Engineer: What surface does the binder cover on this target, an IS982 family transposase from Bacilli? The binder is an antibody Fv, numbered sequentially along each chain.

Target: MRSSKYTEHYTDTFITFKKIMRTVSNIYHNCVPDKIKNRRNTDQLKQRDTVIIACVIWGIINGYTIQRATYRAVCSILFPNGDFPSRSRFTRLSSNLAYTIKIIRYFFIKKLTKGELVGIIDSFPSPL

Starting design: VH: EVQLLESGGGLVQPGGSLRLSCAASGFIFDDFTMSWVRQAPGKGLEWVSAIVLNGKKTYYADSVKGRFTISRDNSKNTLYLQMNSLRAEDTAVYYCARIFPYMPEGLSLWGRGTLVTVSS VL: QSVLTQPPSVSAAPGQKVTISCSGSSSNIRYRSLSWYQQLPGTAPKLLIYDNDFRPSGIPDRFSGSKSGTSATLGITGLQTGDEADYYCGTTDYRTYRTVFGGGTKLTVL

Here is the predicted structure of the unmutated complex.
């Protein structure tokens, strides 16, 4: 596979993941109370959190749980270049975000039921 | 304070070598892919190189491939650029830059730069 | 290699609105995250906009970004003399982190 061809043609799965990420980012900014967010919320910390949360949501939607299988799928499908945290760090980051993930999952499902995430809905075989 | 600080620039003859360093502070360095970007006097920005979190994958612009080597030492929170076989067209301010974590949404933090002048 | 095209300069009076365009190929714009950078005279670049239209904390909302097809736009309203700078668009490849920059646009506030 040539690198230029690979870099020009994102997979449908990655495009769907980017849509999930943008949705999570918008929910994080608009719907998560400031007192739940980190007191020192830089955009880099918000971005890190957004990526981790989006990976968790992507795993749930694709029928993976927050387990070894979820991490394996994320690494092989979404981050094949290996530029992603270790499993232990991913687990630690996602555990630290457990309450935030609960809030974001709630609003994510609310947007799905309103039909606001059409490109994401069409990509999945079953509802959340 | 969150910052990047470059050092190691200077005046060098064509064919010479320099090693640039970039000290990172105020953030978890291991979470970030790092990059070098340069700017020739009076010119625009040119991407030079990038290195992934664990240092195992590196990427280079065609103009520097084979002459420059990017590396990082996560235990010292430091990014490096070894520049060999320097040419006049390598004259530029060299910026150390941090990419957003895990997804390349842009160059989120820049150092002040260090000037490299290659002239005979 | 593909180059991102920006006008070399734009100007407007204080309080006015200006837009700066960035155009290129699908491989450099449509399928990549686009960012904008401000470089004040004698300083390092600073991120203004990432992922096409997101504004970092601390950037005033009078700065805005958009992307459509192979074209992107930075909008600046309520121009101030302190906005006089060089502005660059850039796109970063997801897999290799190669960043392609536009040639830059000099904004003069008259």
């Amino acid at each position: 596979m040539r690198s230029s061809k690979y870099t020009e043609h994102y997979t449908d799965t990655f495009i769907t993941f980017k849509k999930i990420m943008r949705t999570v980012s918008n929910i994080y900014h608009n719907c998560v109370p400031d007192k739940i967010k980190n007191r020192r919320n830089t955009d880099q910390l918000k971005q890190r959190d957004t990526v981790i949360i989006a990976c968790v949501i992507w795993g749930i939607i694709n029928g993976y749980t927050i387990q070894r299988a979820t991490y394996r799928a994320v690494c092989s499908i979404l981050f094949p270049n290996g530029d992603f945290p270790s499993r232990s760090r991913f687990t630690r980051l996602s555990s630290n975000l457990a309450y935030t993930i609960k809030i974001i999952r709630y609003f994510f499902i609310k947007k799905l039921t309103k039909g606001e995430l059409v490109g994401i809905i069409d990509s999945f075989p079953s509802p959340l | 304070e969150v910052q990047l600080l470059e050092s190691g620039g200077g005046l060098v003859q064509p064919g010479g070598s320099l090693r640039l360093s970039c000290a990172a502070s105020g953030f978890i360095f291991d979470d970030f892919t790092m990059s070098w970007v340069r700017q020739a006097p009076g010119k625009g920005l040119e991407w030079v190189s990038a290195i992934v979190l664990n240092g195992k994958k590196t990427y280079y612009a065609d103009s520097v491939k084979g002459r420059f080597t990017i590396s990082r030492d996560n235990s010292k929170n430091t990014l490096y650029l070894q520049m060999n076989s320097l040419r006049a067209e390598d004259t530029a301010v060299y910026y150390c830059a941090r990419i957003f974590p895990y997804m390349p949404e842009g160059l989120s933090l820049w150092g002040r730069g260090t000037l490299v002048t290659v002239s005979s | 290699q593909s180059v991102l095209t920006q006008p070399p300069s734009v100007s407007a009076a204080p309080g006015q609105k200006v837009t700066i365009s960035c155009s290129g190929s699908s491989s450099n714009i449509r399928y990549r995250s686009l960012s904008w950078y401000q470089q004040l005279p004698g300083t390092a670049p600073k991120l203004l906009i990432y992922d096409n239209d997101f504004r970092p904390s601390g950037i005033p909302d009078r700065f805005s970004g958009s992307k459509s097809g192979t074209s992107a736009t930075l909008g600046i309203t309520g121009l101030q003399t302190g906005d006089e700078a060089d502005y660059y668009c850039g796109t970063t490849d997801y897999r290799t982190y190669r960043t392609v920059f536009g040639g830059g646009t000099k904004l003069t506030v008259l």

Analyst: It covers several helices and a loop. Binder residues are marked VH or VL; the rest are the target's. One helical face presents Phe14, Phe17, Lys18, Met21 and Arg22, another carries Asp43, Gln44, Gln47, Arg48 and Val51, and the loop spans Phe79 to Pro85. The structures and binding effects, however plausible, are computed, not measured.

Engineer: In the first trial, does VL Phe54Tyr/Ser57Asn make the binder stick better?

Analyst: No, predicted binding stays roughly where it was. Both mutations are in CDR-L2. Either ring at VL 54 rests against Arg22, and VL Asn57 adds a hydrogen bond and packing with Asp43, to no evident benefit. The starting design remains the parent sequence.

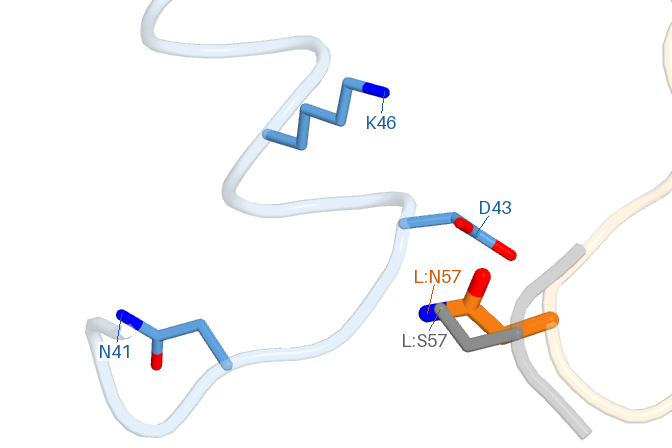
VL Ser57Asn near Asn41, Asp43 and Lys46, with the old side chain gray, the new one orange and target residues blue. Throughout, dashed lines are the polar contacts of just the one model drawn; some don't hold up in repeat predictions, and the text doesn't count them.

Engineer: Could VH Lys57Leu/Phe100Tyr with VL Tyr31Trp/Tyr94Val boost binding?

Analyst: No, it likely reduces binding sharply, leaving no reliable model of the complex. In the parent sequence, VH Lys57 hydrogen-bonds to the Asn81 backbone, VH Phe100 touches Gln47 and VL Tyr31 touches Tyr10. VL Tyr94 lies against Tyr10 and Phe14 and hydrogen-bonds to the Leu78 backbone. Leucine and valine lack polar side chains, which may matter, but no single mutation can be blamed.

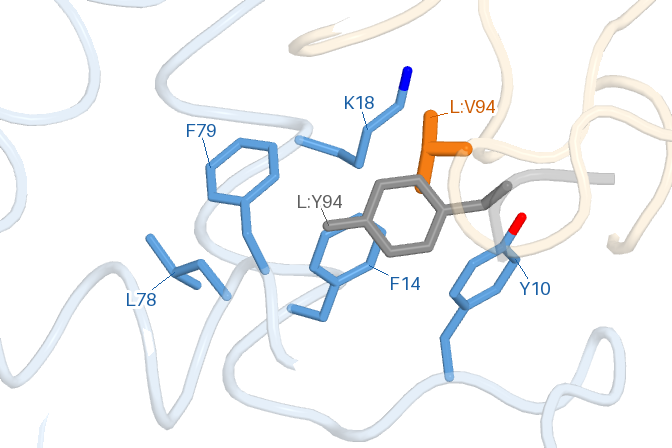
VL Tyr94Val near Tyr10, Phe14 and Leu78.

Engineer: Does VH Asp31Glu/Phe100Trp with VL Arg32Trp do anything to binding?

Analyst: Yes, it weakens predicted binding. VH Asp31 in CDR-H1 pairs with both Arg48 and Arg89, whereas the longer glutamate keeps only Arg89. VH Trp100 spreads across Gln44, Gln47 and Arg48, and VL Trp32 reaches Thr7. However, VH Pro101 loses both glutamines and VL Asp51 loses Lys18. The added bulk apparently fails to repay the lost salt bridges.

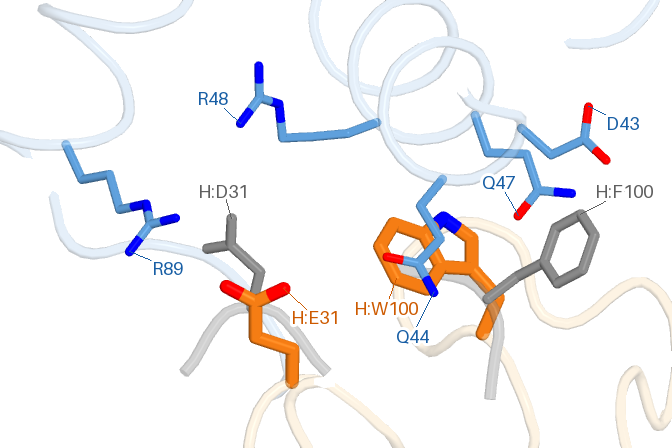
VH Asp31Glu/Phe100Trp near Gln44, Gln47, Arg48 and Arg89.

Engineer: True or false: VL Asn52Asp/Tyr97Arg raises predicted affinity.

Analyst: True, predicted affinity goes up, and this becomes the parent sequence. In CDR-L3, VL Tyr97 hydrogen-bonds to Asn81 and Asp83; arginine gives up Asn81 but forms a salt bridge with Asp83. That charge pairing is a plausible cause. VL Asp52 makes no lasting contact, though it could contribute from near the basic Arg22.

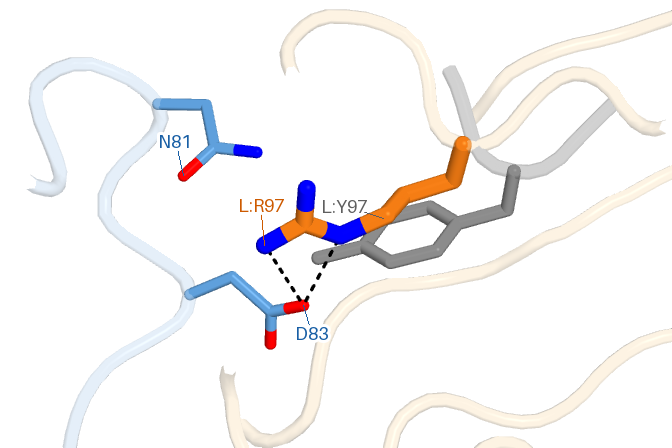
VL Tyr97Arg beside Asn81 and Asp83.

Engineer: Does VH Tyr102Phe with VL Ser33Asp make a better or a worse binder?

Analyst: A much worse one in the prediction, with no dependable binding pose. VH Tyr102 in CDR-H3 nestles among Arg48, Val51, Phe79, Phe84 and Pro85, and phenylalanine removes only its hydroxyl. VL Ser33 hydrogen-bonds to Lys18, which aspartate might seem to suit. These contacts do not explain so large a loss.

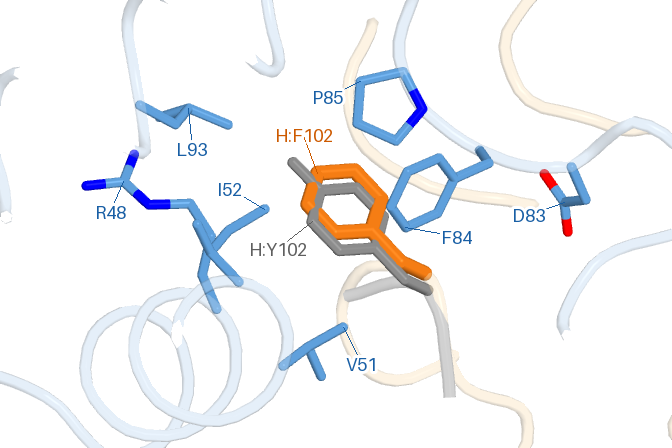
VH Tyr102Phe among Arg48, Val51, Phe84 and Pro85.

Engineer: Is VH Glu105Ser with VL Ser33Trp/Asp51Tyr a gain-of-affinity change?

Analyst: No, it reduces predicted affinity. VH Glu105 and VL Asp51 both pair with Lys18, and VL Asp51 also with Arg22. Those salt bridges disappear, as does the hydrogen bond from VL Ser33. The replacements offer hydrogen bonds to Gln47 and packing on Lys18 and Met21, probably a poor trade at such a positive patch.

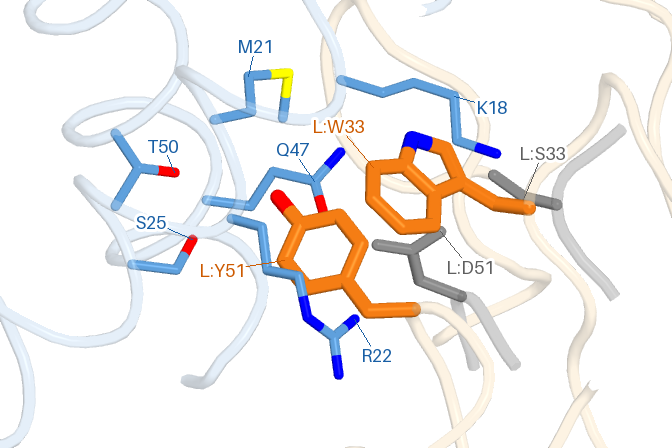
VL Ser33Trp/Asp51Tyr near Lys18, Met21, Arg22 and Gln47.

Engineer: Does VH Lys57Asn with VL Phe54Met tighten binding?

Analyst: No, computed binding is about the same. In CDR-H2, VH Asn57 swaps packing against Asn81 for a hydrogen bond to its backbone, while VL Met54 takes over the ring's contact with Arg22. These look like even exchanges, and neither is carried forward.

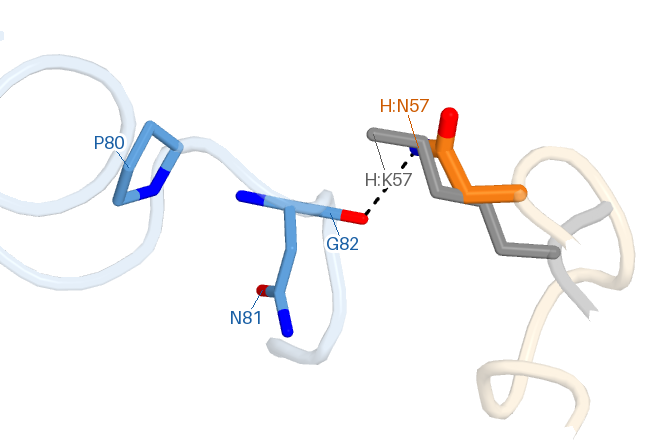
VH Lys57Asn beside Pro80, Asn81 and Gly82.

Engineer: Could VH Leu53Arg/Arg98Lys/Tyr102Gln with VL Phe54Trp strengthen binding?

Analyst: No, binding likely falls steeply, and no convincing complex emerges. In the parent sequence, VH Leu53 covers Asp83 and Phe84, VH Arg98 hydrogen-bonds to Gln44, and VL Phe54 meets Arg22. Putting polar side chains at VH 53 and 102, both beside Phe84, may spoil the hydrophobic fit.

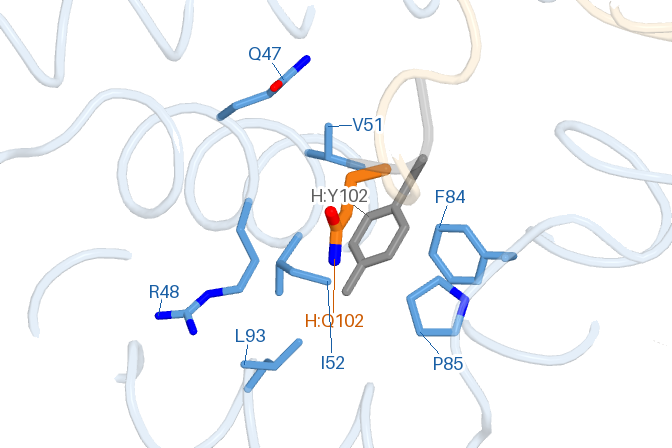
VH Tyr102Gln among Arg48, Val51, Phe84 and Pro85.

Engineer: Does VH Tyr102Val with VL Tyr31Ser/Asp51Tyr/Phe54Glu affect binding at all?

Analyst: Yes, it greatly weakens predicted binding, and the pose becomes uncertain. The mutations remove the ring in the pocket by Val51, the VL Tyr31 ring against Thr11 and Ile15, and the ring and acid facing Arg22. VL Asp51Tyr still gives a pose in its earlier combination, so it is unlikely to be the whole cause.

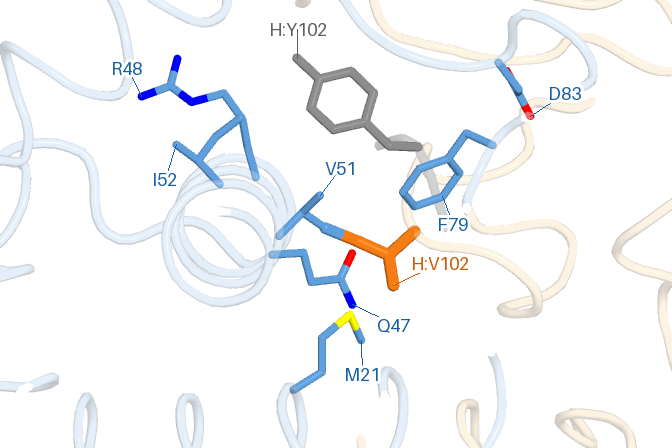
VH Tyr102Val near Arg48, Val51 and Phe79.

Engineer: True or false: VH Phe100Glu/Pro101Gln/Tyr102Met with VL Ser57Arg boosts predicted affinity.

Analyst: False; predicted affinity drops heavily, with no trustworthy placement of the binder. This rewrites the CDR-H3 stretch lying along Asp43, Gln44, Gln47 and Arg48, and replaces VL Ser57, which hydrogen-bonds to Asp43. Losing both aromatics and a rigid proline could alter the loop's fit.

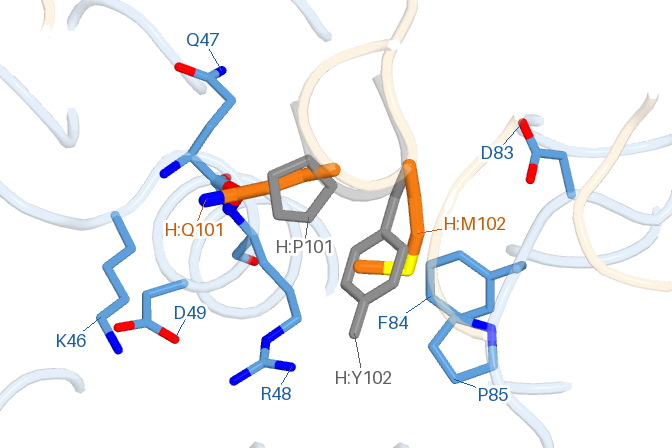
VH Pro101Gln/Tyr102Met near Gln47, Arg48, Phe84 and Pro85.

Engineer: Is the binder better or worse with VH Phe32Tyr/Lys57Asn and VL Phe54Leu?

Analyst: Better in the prediction, so it becomes the parent sequence. VH Tyr32 keeps the contact with Gln44, VH Asn57 hydrogen-bonds to the Asn81 backbone, and VL Leu54 only grazes Arg22. Elsewhere, VL Tyr94 engages Leu78 and leaves Lys18. VH Lys57Asn also appears in a neutral trial, so the source of the gain is unclear.

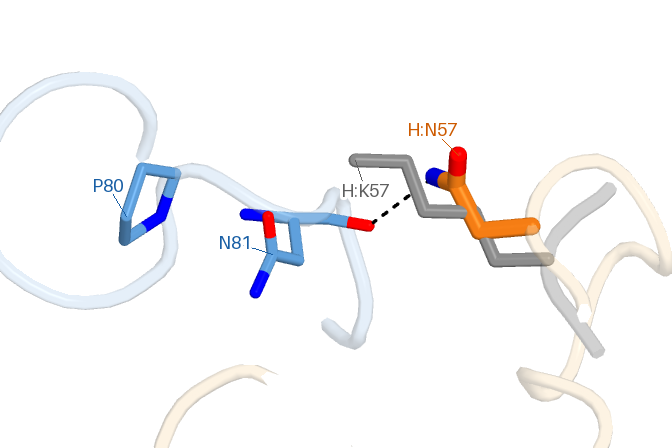
VH Lys57Asn beside Pro80 and Asn81.

Engineer: Does VH Ile99Asp/Pro101Val/Glu105Leu with VL Arg98Ile gain affinity?

Analyst: Yes, predicted affinity improves, and all four mutations enter the parent sequence. VH Val101 keeps Arg48 but releases Gln44 and Gln47, and VH Leu105 gives up the Lys18 salt bridge. Neither VH 99 nor VL 98 holds a target contact, before or after. Meanwhile VH Val52 gains Gly82, VH Tyr59 hydrogen-bonds to Asn81, and VL Leu54 settles against Arg22. The binder may seat differently, since the mutated residues' own contacts do not explain the gain.

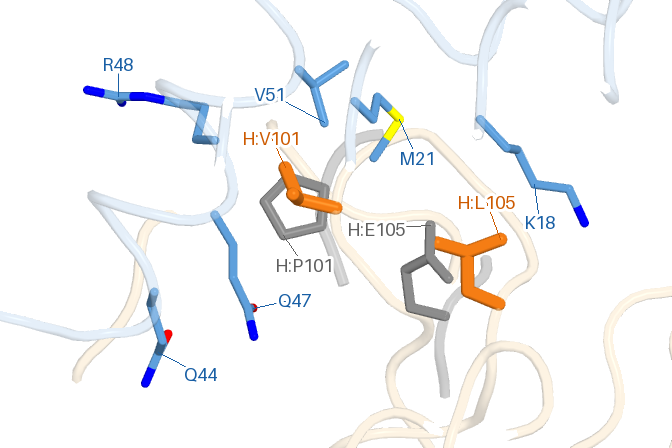
VH Pro101Val/Glu105Leu near Lys18, Met21, Gln47 and Arg48.

Engineer: Does VH Asn57Lys with VL Leu54Val/Arg97Gln help it stick?

Analyst: No, it makes predicted binding worse. VH Lys57 touches Asn81 without the backbone hydrogen bond, the shorter VL Val54 hardly reaches Arg22, and VL Gln97 reduces the Asp83 salt bridge to a hydrogen bond. That fits a preference for positive charge at VL 97, although all three losses may count.

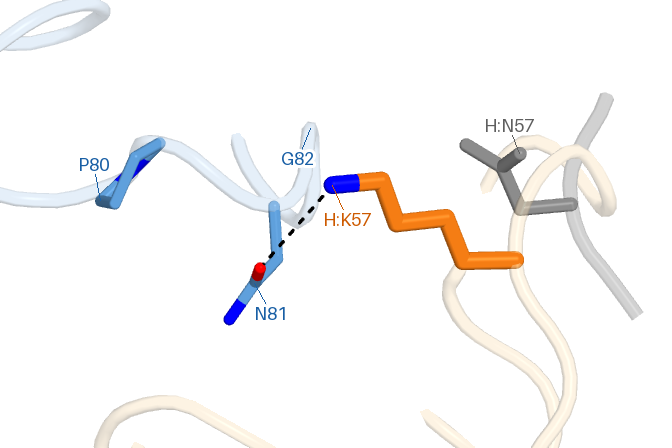
VH Asn57Lys beside Pro80, Asn81 and Gly82.

Engineer: Could VH Asp31Ser/Tyr102Ile/Leu105Pro enhance binding?

Analyst: No, it likely cuts binding severely, leaving the complex poorly defined. Serine cannot keep the salt bridges to Arg48 and Arg89, isoleucine may fill the pocket by Val51 and Phe84 poorly, and proline could distort CDR-H3.

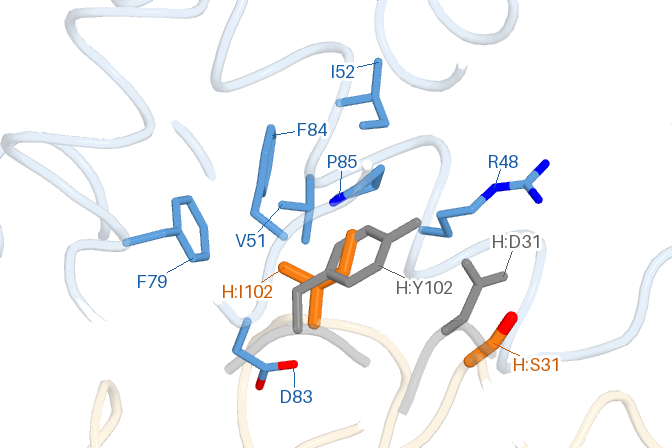
VH Asp31Ser/Tyr102Ile near Arg48, Val51, Phe84 and Pro85.

Engineer: Does VH Leu105Val with VL Leu54Gly make any difference?

Analyst: Yes, it weakens computed binding. VH 105 merely shifts from brushing Lys18 and Met21 to brushing Gln47, while glycine at VL 54 loses Arg22. That lost packing is the more obvious explanation, though it is not isolated.

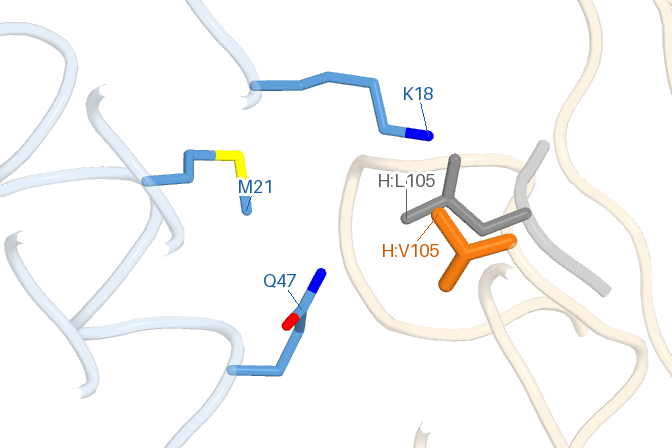
VH Leu105Val near Lys18, Met21 and Gln47.

Engineer: True or false: VH Val52Arg/Tyr102Thr with VL Tyr50Asn/Asp51Thr increases predicted affinity.

Analyst: False; predicted affinity goes far down, and no credible pose remains. Arginine may crowd Gly82 and Asp83, where VH Val52 sits. The threonines remove the pocket-filling ring and the acid paired with Lys18 and Arg22. VL Tyr50 is a framework residue with no stable target contact, so any effect there may be indirect.

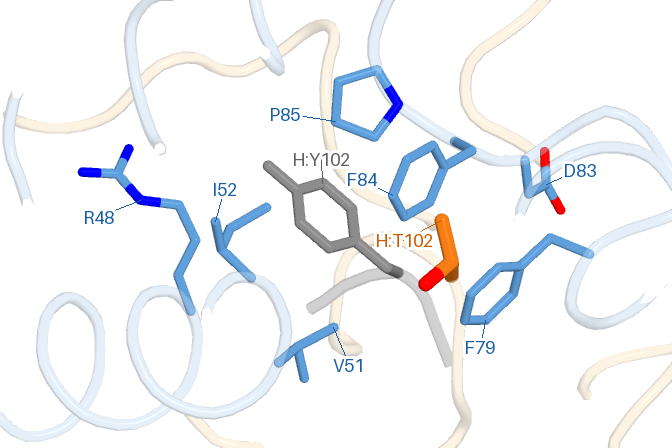
VH Tyr102Thr among Arg48, Val51, Phe84 and Pro85.

Engineer: Which design comes out best overall?

Analyst: The one carrying VH Phe32Tyr/Lys57Asn/Ile99Asp/Pro101Val/Glu105Leu and VL Asn52Asp/Phe54Leu/Tyr97Arg/Arg98Ile. It is predicted to bind far better than the start, with a confidently modelled interface.

Its sequence: VH: EVQLLESGGGLVQPGGSLRLSCAASGFIFDDYTMSWVRQAPGKGLEWVSAIVLNGKNTYYADSVKGRFTISRDNSKNTLYLQMNSLRAEDTAVYYCARDFVYMPLGLSLWGRGTLVTVSS VL: QSVLTQPPSVSAAPGQKVTISCSGSSSNIRYRSLSWYQQLPGTAPKLLIYDDDLRPSGIPDRFSGSKSGTSATLGITGLQTGDEADYYCGTTDYRTRITVFGGGTKLTVL

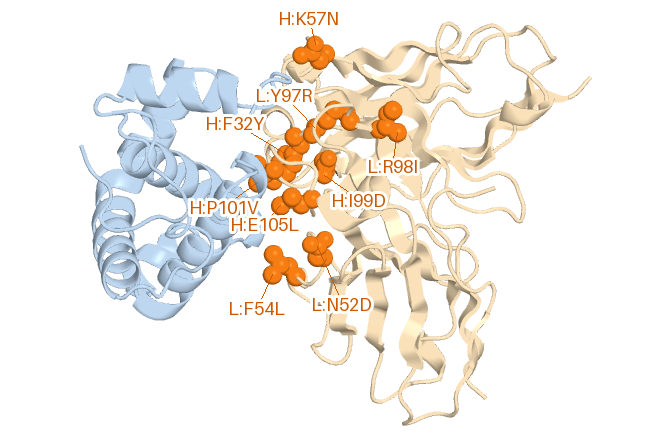
The whole final complex, with the target pale blue, the binder pale orange and side chains that differ from the start as orange spheres.

Engineer: So what does this target want from a binder?

Analyst: The predictions favor a hydrophobic center surrounded by matched charges. VH Tyr102 sits against Arg48, Val51, Phe84 and Pro85, while VH Met103 covers Phe14, Phe17, Met21 and Phe79. VH Leu53 and VL Tyr94 extend that packing to Phe84 and Phe14.

Around them, the models favor aspartate at VH 31 for Arg48 and Arg89, aspartates at VL 51 and 53 for the Lys18 and Arg22 patch, and arginine at VL 97 for Asp83. VH Asn57 and Tyr59 supply hydrogen bonds at Asn81. VL 54 seems to need enough length to reach Arg22, with leucine, methionine, phenylalanine and tyrosine all tolerated.

Above all, the predictions argue against replacing VH Tyr102: every design that does so loses its pose, although each carries other mutations too. They also discourage shrinking VL 54, or trading the salt bridges at VH 31, VL 51 and VL 97 for bulk or neutral contacts.